How does a small helical binder grip a surface that mixes exposed backbone, greasy side chains and positively charged arginines? Polar groups give up water when buried and need new partners, while nonpolar ones need a close fit. That is the problem posed by this site on the tail terminator from Leucobacter komagatae.

Target sequence: MSIRAQLGADLEAALPERKFRVVPHLGAVDRLAKPLVQLEQGTVSPSPGASGLRNVGVRVHVVTHLDGITEAAEDAVDALVLEVLDALESLRYLIVGTATKEVWGDTHLSYVIETDTLTRKVQP

Starting binder sequence: HSKGKLSKAEQAAIDKRFDELKEIYRLGAIKKLKYKQPYEAKGPNASKEDLQQYQQGKKNMLKAGATYDKFEKEAEALQ

Computed backbone of the complex, before any changes:
Amino acid sequence: MSIRAQLGADLEAALPERKFRVVPHLGAVDRLAKPLVQLEQGTVSPSPGASGLRNVGVRVHVVTHLDGITEAAEDAVDALVLEVLDALESLRYLIVGTATKEVWGDTHLSYVIETDTLTRKVQP
Amino acid sequence: HSKGKLSKAEQAAIDKRFDELKEIYRLGAIKKLKYKQPYEAKGPNASKEDLQQYQQGKKNMLKAGATYDKFEKEAEALQ
Repeated sequence: MSIRAQLGADLEAALPERKFRVVPHLGAVDRLAKPLVQLEQGTVSPSPGASGLRNVGVRVHVVTHLDGITEAAEDAVDALVLEVLDALESLRYLIVGTATKEVWGDTHLSYVIETDTLTRKVQP
Repeated sequence: HSKGKLSKAEQAAIDKRFDELKEIYRLGAIKKLKYKQPYEAKGPNASKEDLQQYQQGKKNMLKAGATYDKFEKEAEALQ
């Protein structure tokens, strides 16, 4: 199972049931009924100071059906992102970094959360 | 028990120790990341406490990593 598939399954299990759609790959986003979480694998690197571990970089895109026209919409987007951050932080193999606001496809308010999956190089 | 196959309980204890060391590493890395961003964003206004937390996170991460690698070699020798 790929790191994206494993993270997607664990994230879906840690998030509130039926509130988020989790997809372990990037794809086109046209219309959303609920928040979408997409996973993008970016890099593979050694873990600093630990030759037995790897950092596999995964960018977690939280794409919402909300726009940024109002303070209320922005607050709602921020609350959704905090739920995703809490779920990600519950995963013991994951180092959760910065969440940065973006606009997905010029239309959807979104965040990108930088993560590194902390994986063992050799699994016995 | 000579150098034969480890028991189920012995392998579980080894796996648990790997998980503990990985968690210590992870928490150090998280602290390092948390306090690096405010320190860099504040520039000359960064607090000594933020710098200390960043350095402690980095130190904890690197120590856990070295311990992980040492334990990995020890565990490999048992198998």

All structures and outcomes here are computed predictions, untested by experiment. Each round makes its swaps in the current lead, initially the starting binder, and is judged against it.

## Round 1: position 26

Does p.Arg26Asp leave predicted binding intact? No, it impairs it severely. On the binder's first helix, Arg26 hydrogen-bonds to the backbone of target Glu89, Leu91 and Leu94 and rests against Arg92. With aspartate, no reliable complex emerges, probably because a short acid cannot replace a long hydrogen-bond donor.

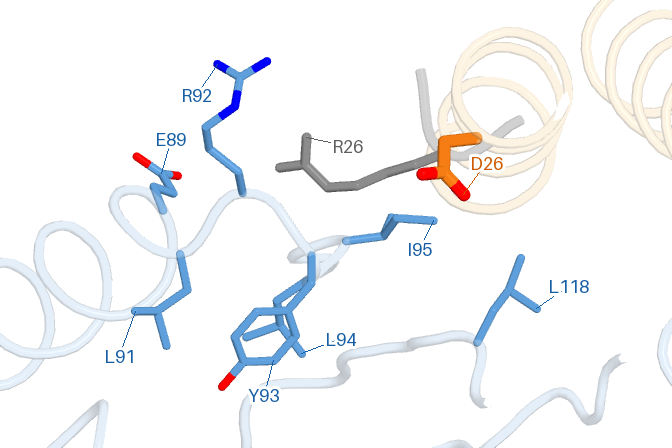
The p.Arg26Asp swap near target Glu89, Leu91, Arg92 and Leu94, with the old side chain gray, the new one orange and target residues blue. Only one of the repeated predictions is pictured each time, with dashes for its possible hydrogen bonds; the text counts only contacts that most of the models share.

## Round 2: positions 25 and 30

Is p.Tyr25Leu with p.Ile30Phe likely to harm binding? Yes, badly. Binder Tyr25 lies against target Ser47, Pro48, Ala50 and Leu118 and hydrogen-bonds to the Pro48 backbone, while Ile30 grazes target Leu94 and Ile95. The variant has no dependable placement. Leucine lacks tyrosine's ring and hydroxyl, but either swap could be responsible.

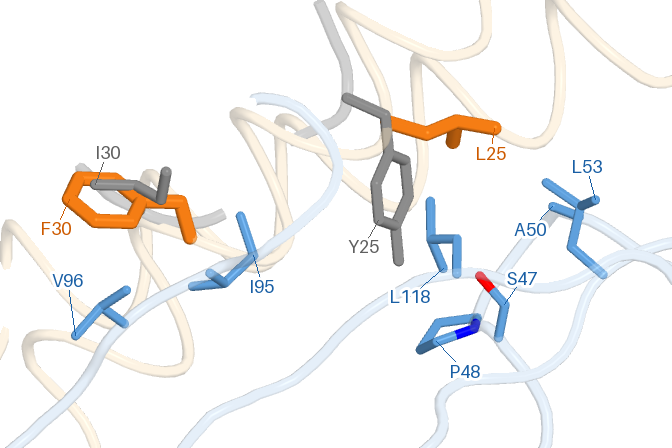
The p.Tyr25Leu and p.Ile30Phe swaps near target Pro48, Ala50, Ile95 and Leu118.

## Round 3: position 68

Would p.Tyr68Leu be a gain or a loss for predicted binding? A gain, and it becomes the current lead. On the second helix, Tyr68 contacts target Gly52 and Leu53 and hydrogen-bonds to Arg120; leucine only brushes Leu53. Binder Ile30 settles against target Ile95, but binder Asp69 loses its bond to the target's Gly52 backbone. These contacts do not readily explain the gain.

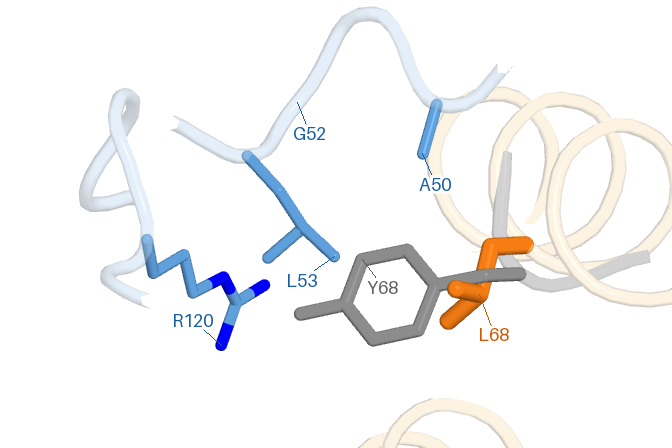
The p.Tyr68Leu swap near target Gly52, Leu53 and Arg120.

## Round 4: positions 65 and 68

Do p.Gly65Leu and p.Leu68Arg make a stronger or a weaker predicted binder? A far weaker one. Binder Gly65 skims target Gly49 and Ala50, and Leu68 skims target Leu53; afterward, the binding arrangement is uncertain. Crowding at 65 or repulsion between the new arginine and target Arg120 could each contribute.

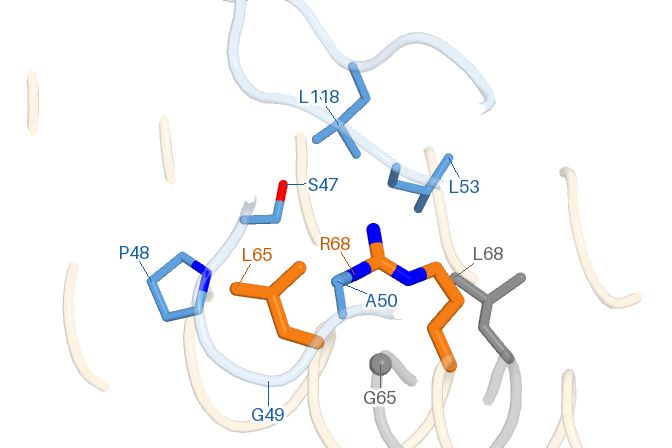
The p.Gly65Leu and p.Leu68Arg swaps near target Gly49, Ala50 and Leu53.

## Round 5: positions 18 and 33

Does predicted binding survive p.Phe18Met with p.Leu33Gln? No, it suffers greatly. Binder Phe18 presses against target Leu53 and Arg120, while Leu33 lightly meets target Ile95 and Gly97. The variant cannot be placed reliably. Losing a flat ring beside arginine may matter, but the swaps cannot be separated.

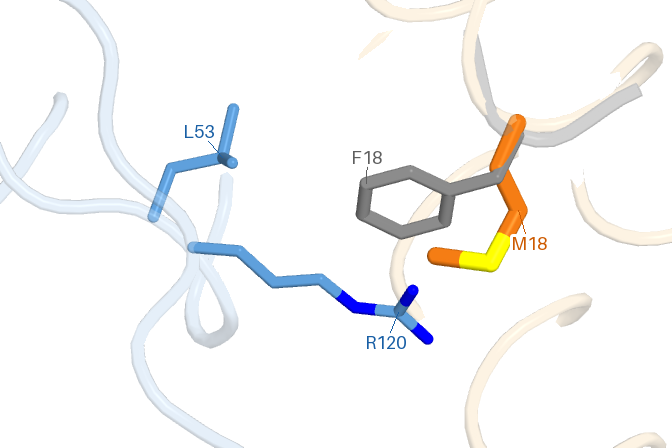
The p.Phe18Met swap, overlaid on the earlier design's pose, near target Leu53 and Arg120.

## Round 6: positions 23 and 30

Are p.Glu23Ile and p.Ile30Leu likely to hurt binding? Yes, severely. Binder Glu23 forms a salt bridge with target Arg92, and Ile30 rests on target Ile95. No convincing complex remains. Isoleucine cannot pair charges and leucine changes the packing shape, so either may be at fault.

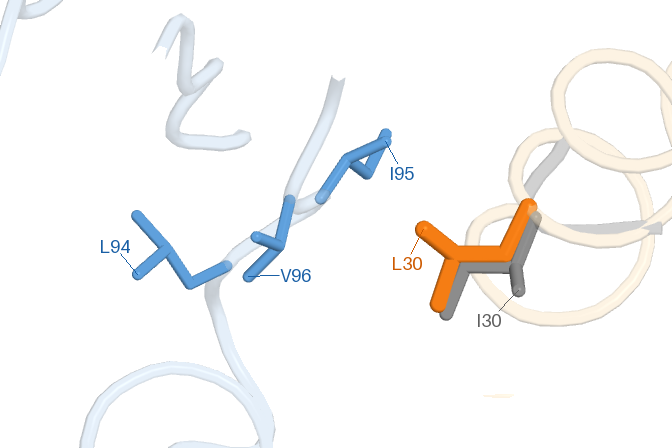
The p.Ile30Leu swap, overlaid on the earlier design's pose, near target Leu94, Ile95 and Val96.

## Round 7: position 22

Is p.Lys22Val a predicted gain or loss for binding? A gain, so it enters the current lead. Both side chains sit against target Leu53 and Leu118. Valine plausibly suits these greasy neighbors better, and it removes a positive charge from an arginine-bearing site.

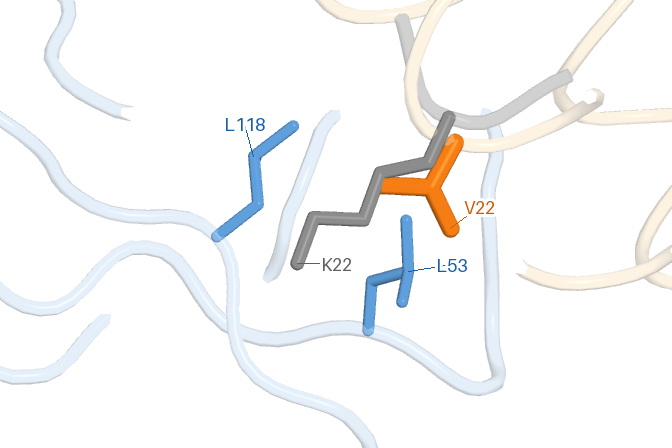
The p.Lys22Val swap near target Leu53 and Leu118.

## Round 8: position 23

Is the p.Glu23Tyr variant expected to bind more strongly or more weakly? Much more weakly. Tyrosine lies against target Arg92 but gives up glutamate's salt bridge to it. In this version of the binder, ring contact apparently does not repay that loss.

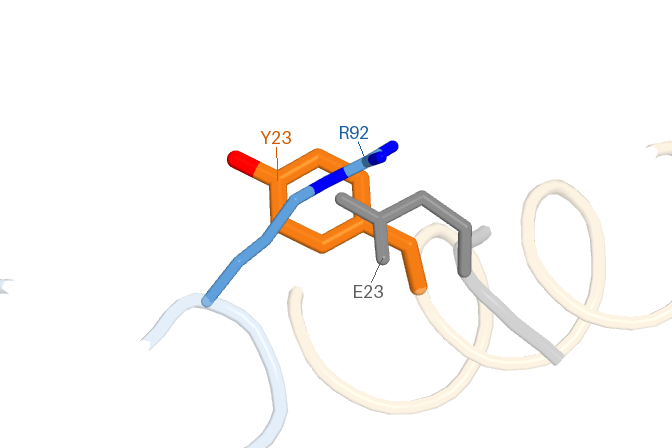
The p.Glu23Tyr swap beside target Arg92.

## Round 9: positions 25 and 33

Do p.Tyr25Trp and p.Leu33Asn preserve predicted binding? No, they damage it heavily. Binder Tyr25 nestles against the target's Pro48 loop and bonds to its backbone, while Leu33 grazes target Ile95 and Val96. The variant finds no trustworthy fit. Tryptophan is bulkier and has no hydroxyl, though asparagine may share the blame.

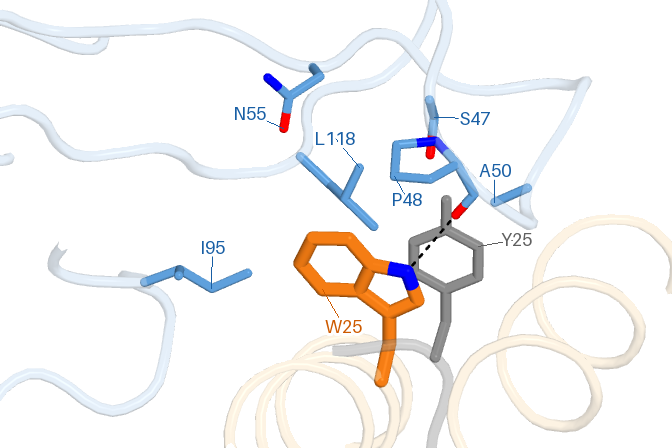
The p.Tyr25Trp swap near target Ser47, Pro48, Ala50 and Leu118.

## Round 10: position 62

Is p.Leu62Asp likely to be harmful to binding? Yes, though more moderately. On the second helix, Leu62 just reaches target Pro48 and Gly49. Aspartate makes no lasting target contact, although binder Met61 now meets Pro48. A charge may be a poor substitute for even light nonpolar cover.

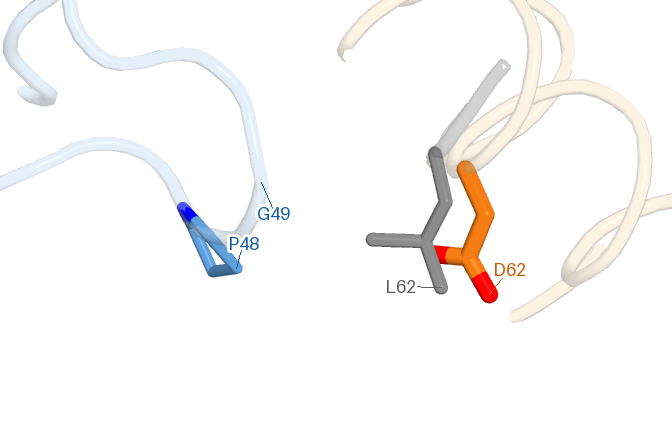
The p.Leu62Asp swap near target Pro48 and Gly49.

## Round 11: positions 30 and 76

Would p.Ile30Gln with p.Glu76Gln bring a gain or a loss in predicted binding? A gain, and both join the current lead. Position 30 trades contact with target Ile95 for packing against Val96 and a hydrogen bond to its backbone. Position 76 goes from brushing target Gln123 to hydrogen-bonding with it, while binder Arg26 loses touch with target Ile95. Glutamine's amide can donate and accept hydrogen bonds, so either swap could help.

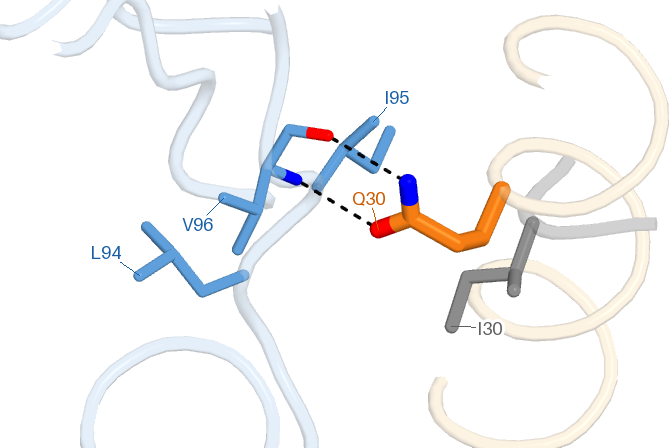
The p.Ile30Gln swap near target Leu94, Ile95 and Val96.

## Round 12: positions 23 and 68

Do p.Glu23Tyr and p.Leu68Tyr yield a stronger or a weaker predicted binder? A stronger one, now the current lead. Tyr23 again keeps contact with target Arg92 without the salt bridge. Tyr68 spreads across target Gly52, Leu53 and Arg120, where leucine only grazed Leu53.

Binder Asp15 gains a salt bridge to target Arg120, and binder Asp69 regains its bond to the target's Gly52 backbone. Binder Arg26 loses its bond to target Leu91 and its packing against Tyr93 and Leu94. Each tyrosine fared worse in an earlier comparison, so their value seems to depend on the surrounding sequence.

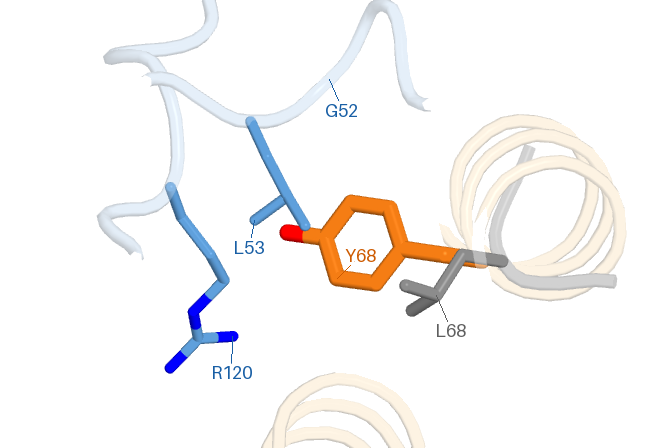
The p.Leu68Tyr swap near target Gly52, Leu53 and Arg120.

## Round 13: positions 18 and 54

Do p.Phe18Tyr and p.Tyr54Leu leave predicted binding intact? Yes, essentially untouched, and the current lead stays. Either ring at 18 rests on target Arg120, and neither residue at 54 holds a target contact. Binder Asp15 loses its salt bridge, suggesting that this pairing is dispensable.

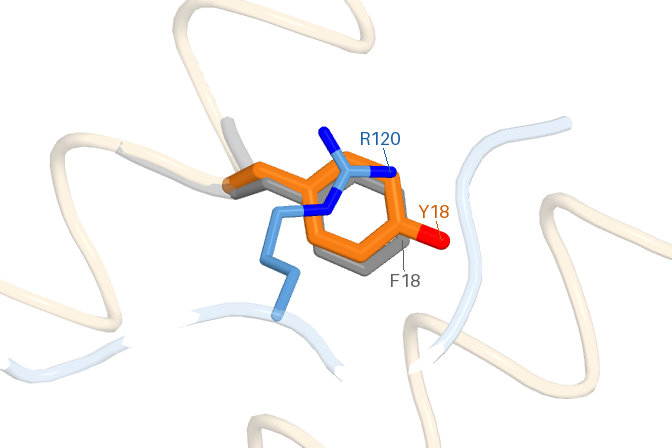
The p.Phe18Tyr swap beside target Arg120.

## Round 14: position 65

Is p.Gly65Arg likely to harm binding? Yes, greatly. Glycine passes close to target Gly49 and Ala50, whereas arginine leaves the complex poorly defined. Together with round 4, this suggests little room for a large side chain.

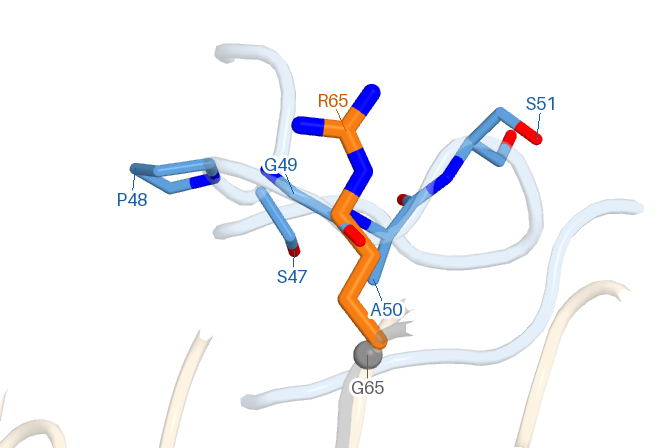
The p.Gly65Arg swap, overlaid on the earlier design's pose, near target Pro48, Gly49 and Ala50.

## Round 15: positions 18 and 68

Are p.Phe18Asp and p.Tyr68Phe a predicted gain or loss for binding? A large loss. Asp18 still touches target Arg120, and Phe68 keeps tyrosine's neighbors. Elsewhere, the binder loses the bridge from Asp15 to target Arg120, the contact from Val22 to target Tyr93, and the bond from Arg26 to target Glu89. Binder Arg26 and Gln30 pick up target Ile95. The interface seems to shift, but neither swap can be singled out.

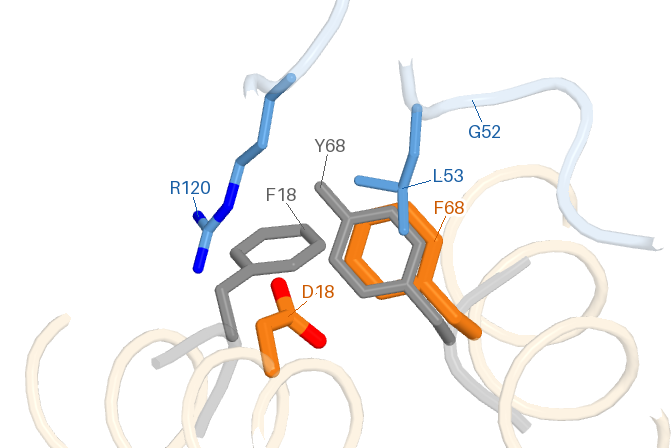
The p.Phe18Asp and p.Tyr68Phe swaps near target Gly52, Leu53 and Arg120.

## Round 16: position 25

Does p.Tyr25Phe make a stronger or a weaker predicted binder? A far weaker one. Tyr25 contacts target Ala50 and Leu118 and hydrogen-bonds to the Pro48 backbone; with phenylalanine, no reliable placement remains. Only the hydroxyl is removed, pointing to that bond as an anchor.

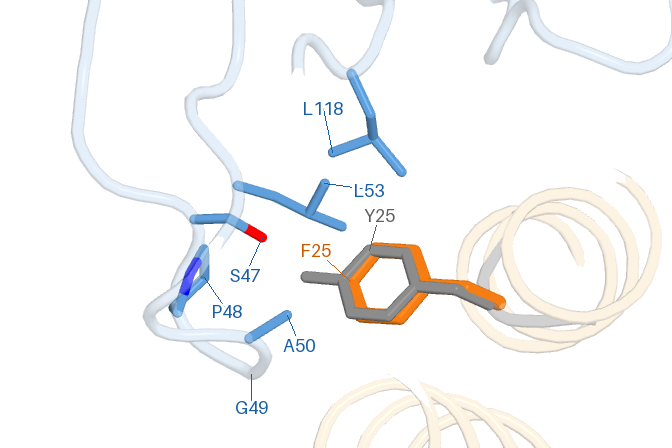
The p.Tyr25Phe swap near target Pro48, Ala50 and Leu118.

## What this target wants

The best design comes from round 12 and is predicted to bind far better than the start, with a confidently modelled interface. It carries p.Lys22Val, p.Glu23Tyr, p.Ile30Gln and p.Glu76Gln, with Tyr68 restored.

Final binder sequence: HSKGKLSKAEQAAIDKRFDELVYIYRLGAQKKLKYKQPYEAKGPNASKEDLQQYQQGKKNMLKAGATYDKFEKEAQALQ

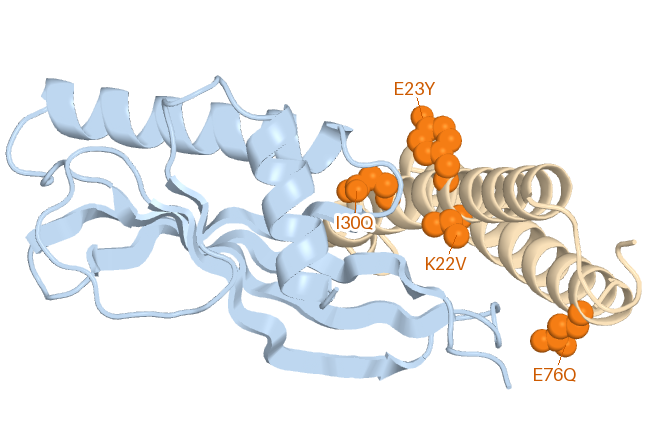
The final complex, with the target pale blue, the binder pale orange and side chains that differ from the start as orange spheres.

The predictions favor a binder that satisfies exposed target backbone. Binder Tyr25 bonds to target Pro48, Arg26 to Glu89 and Leu94, Gln30 to Val96, and Asp69 to Ser51 and Gly52, although Asp69 is never varied.

They also favor compact, nonpolar valine at binder position 22, against target Tyr93 and Leu118, and an aromatic ring at 18, against target Arg120. Tyrosines at 23 and 68 suit the target's arginines as a pair in the final sequence, but are not universal improvements. On this computed evidence, avoid removing the hydroxyl at 25, placing aspartate at 26 or 62, or adding bulk at 65.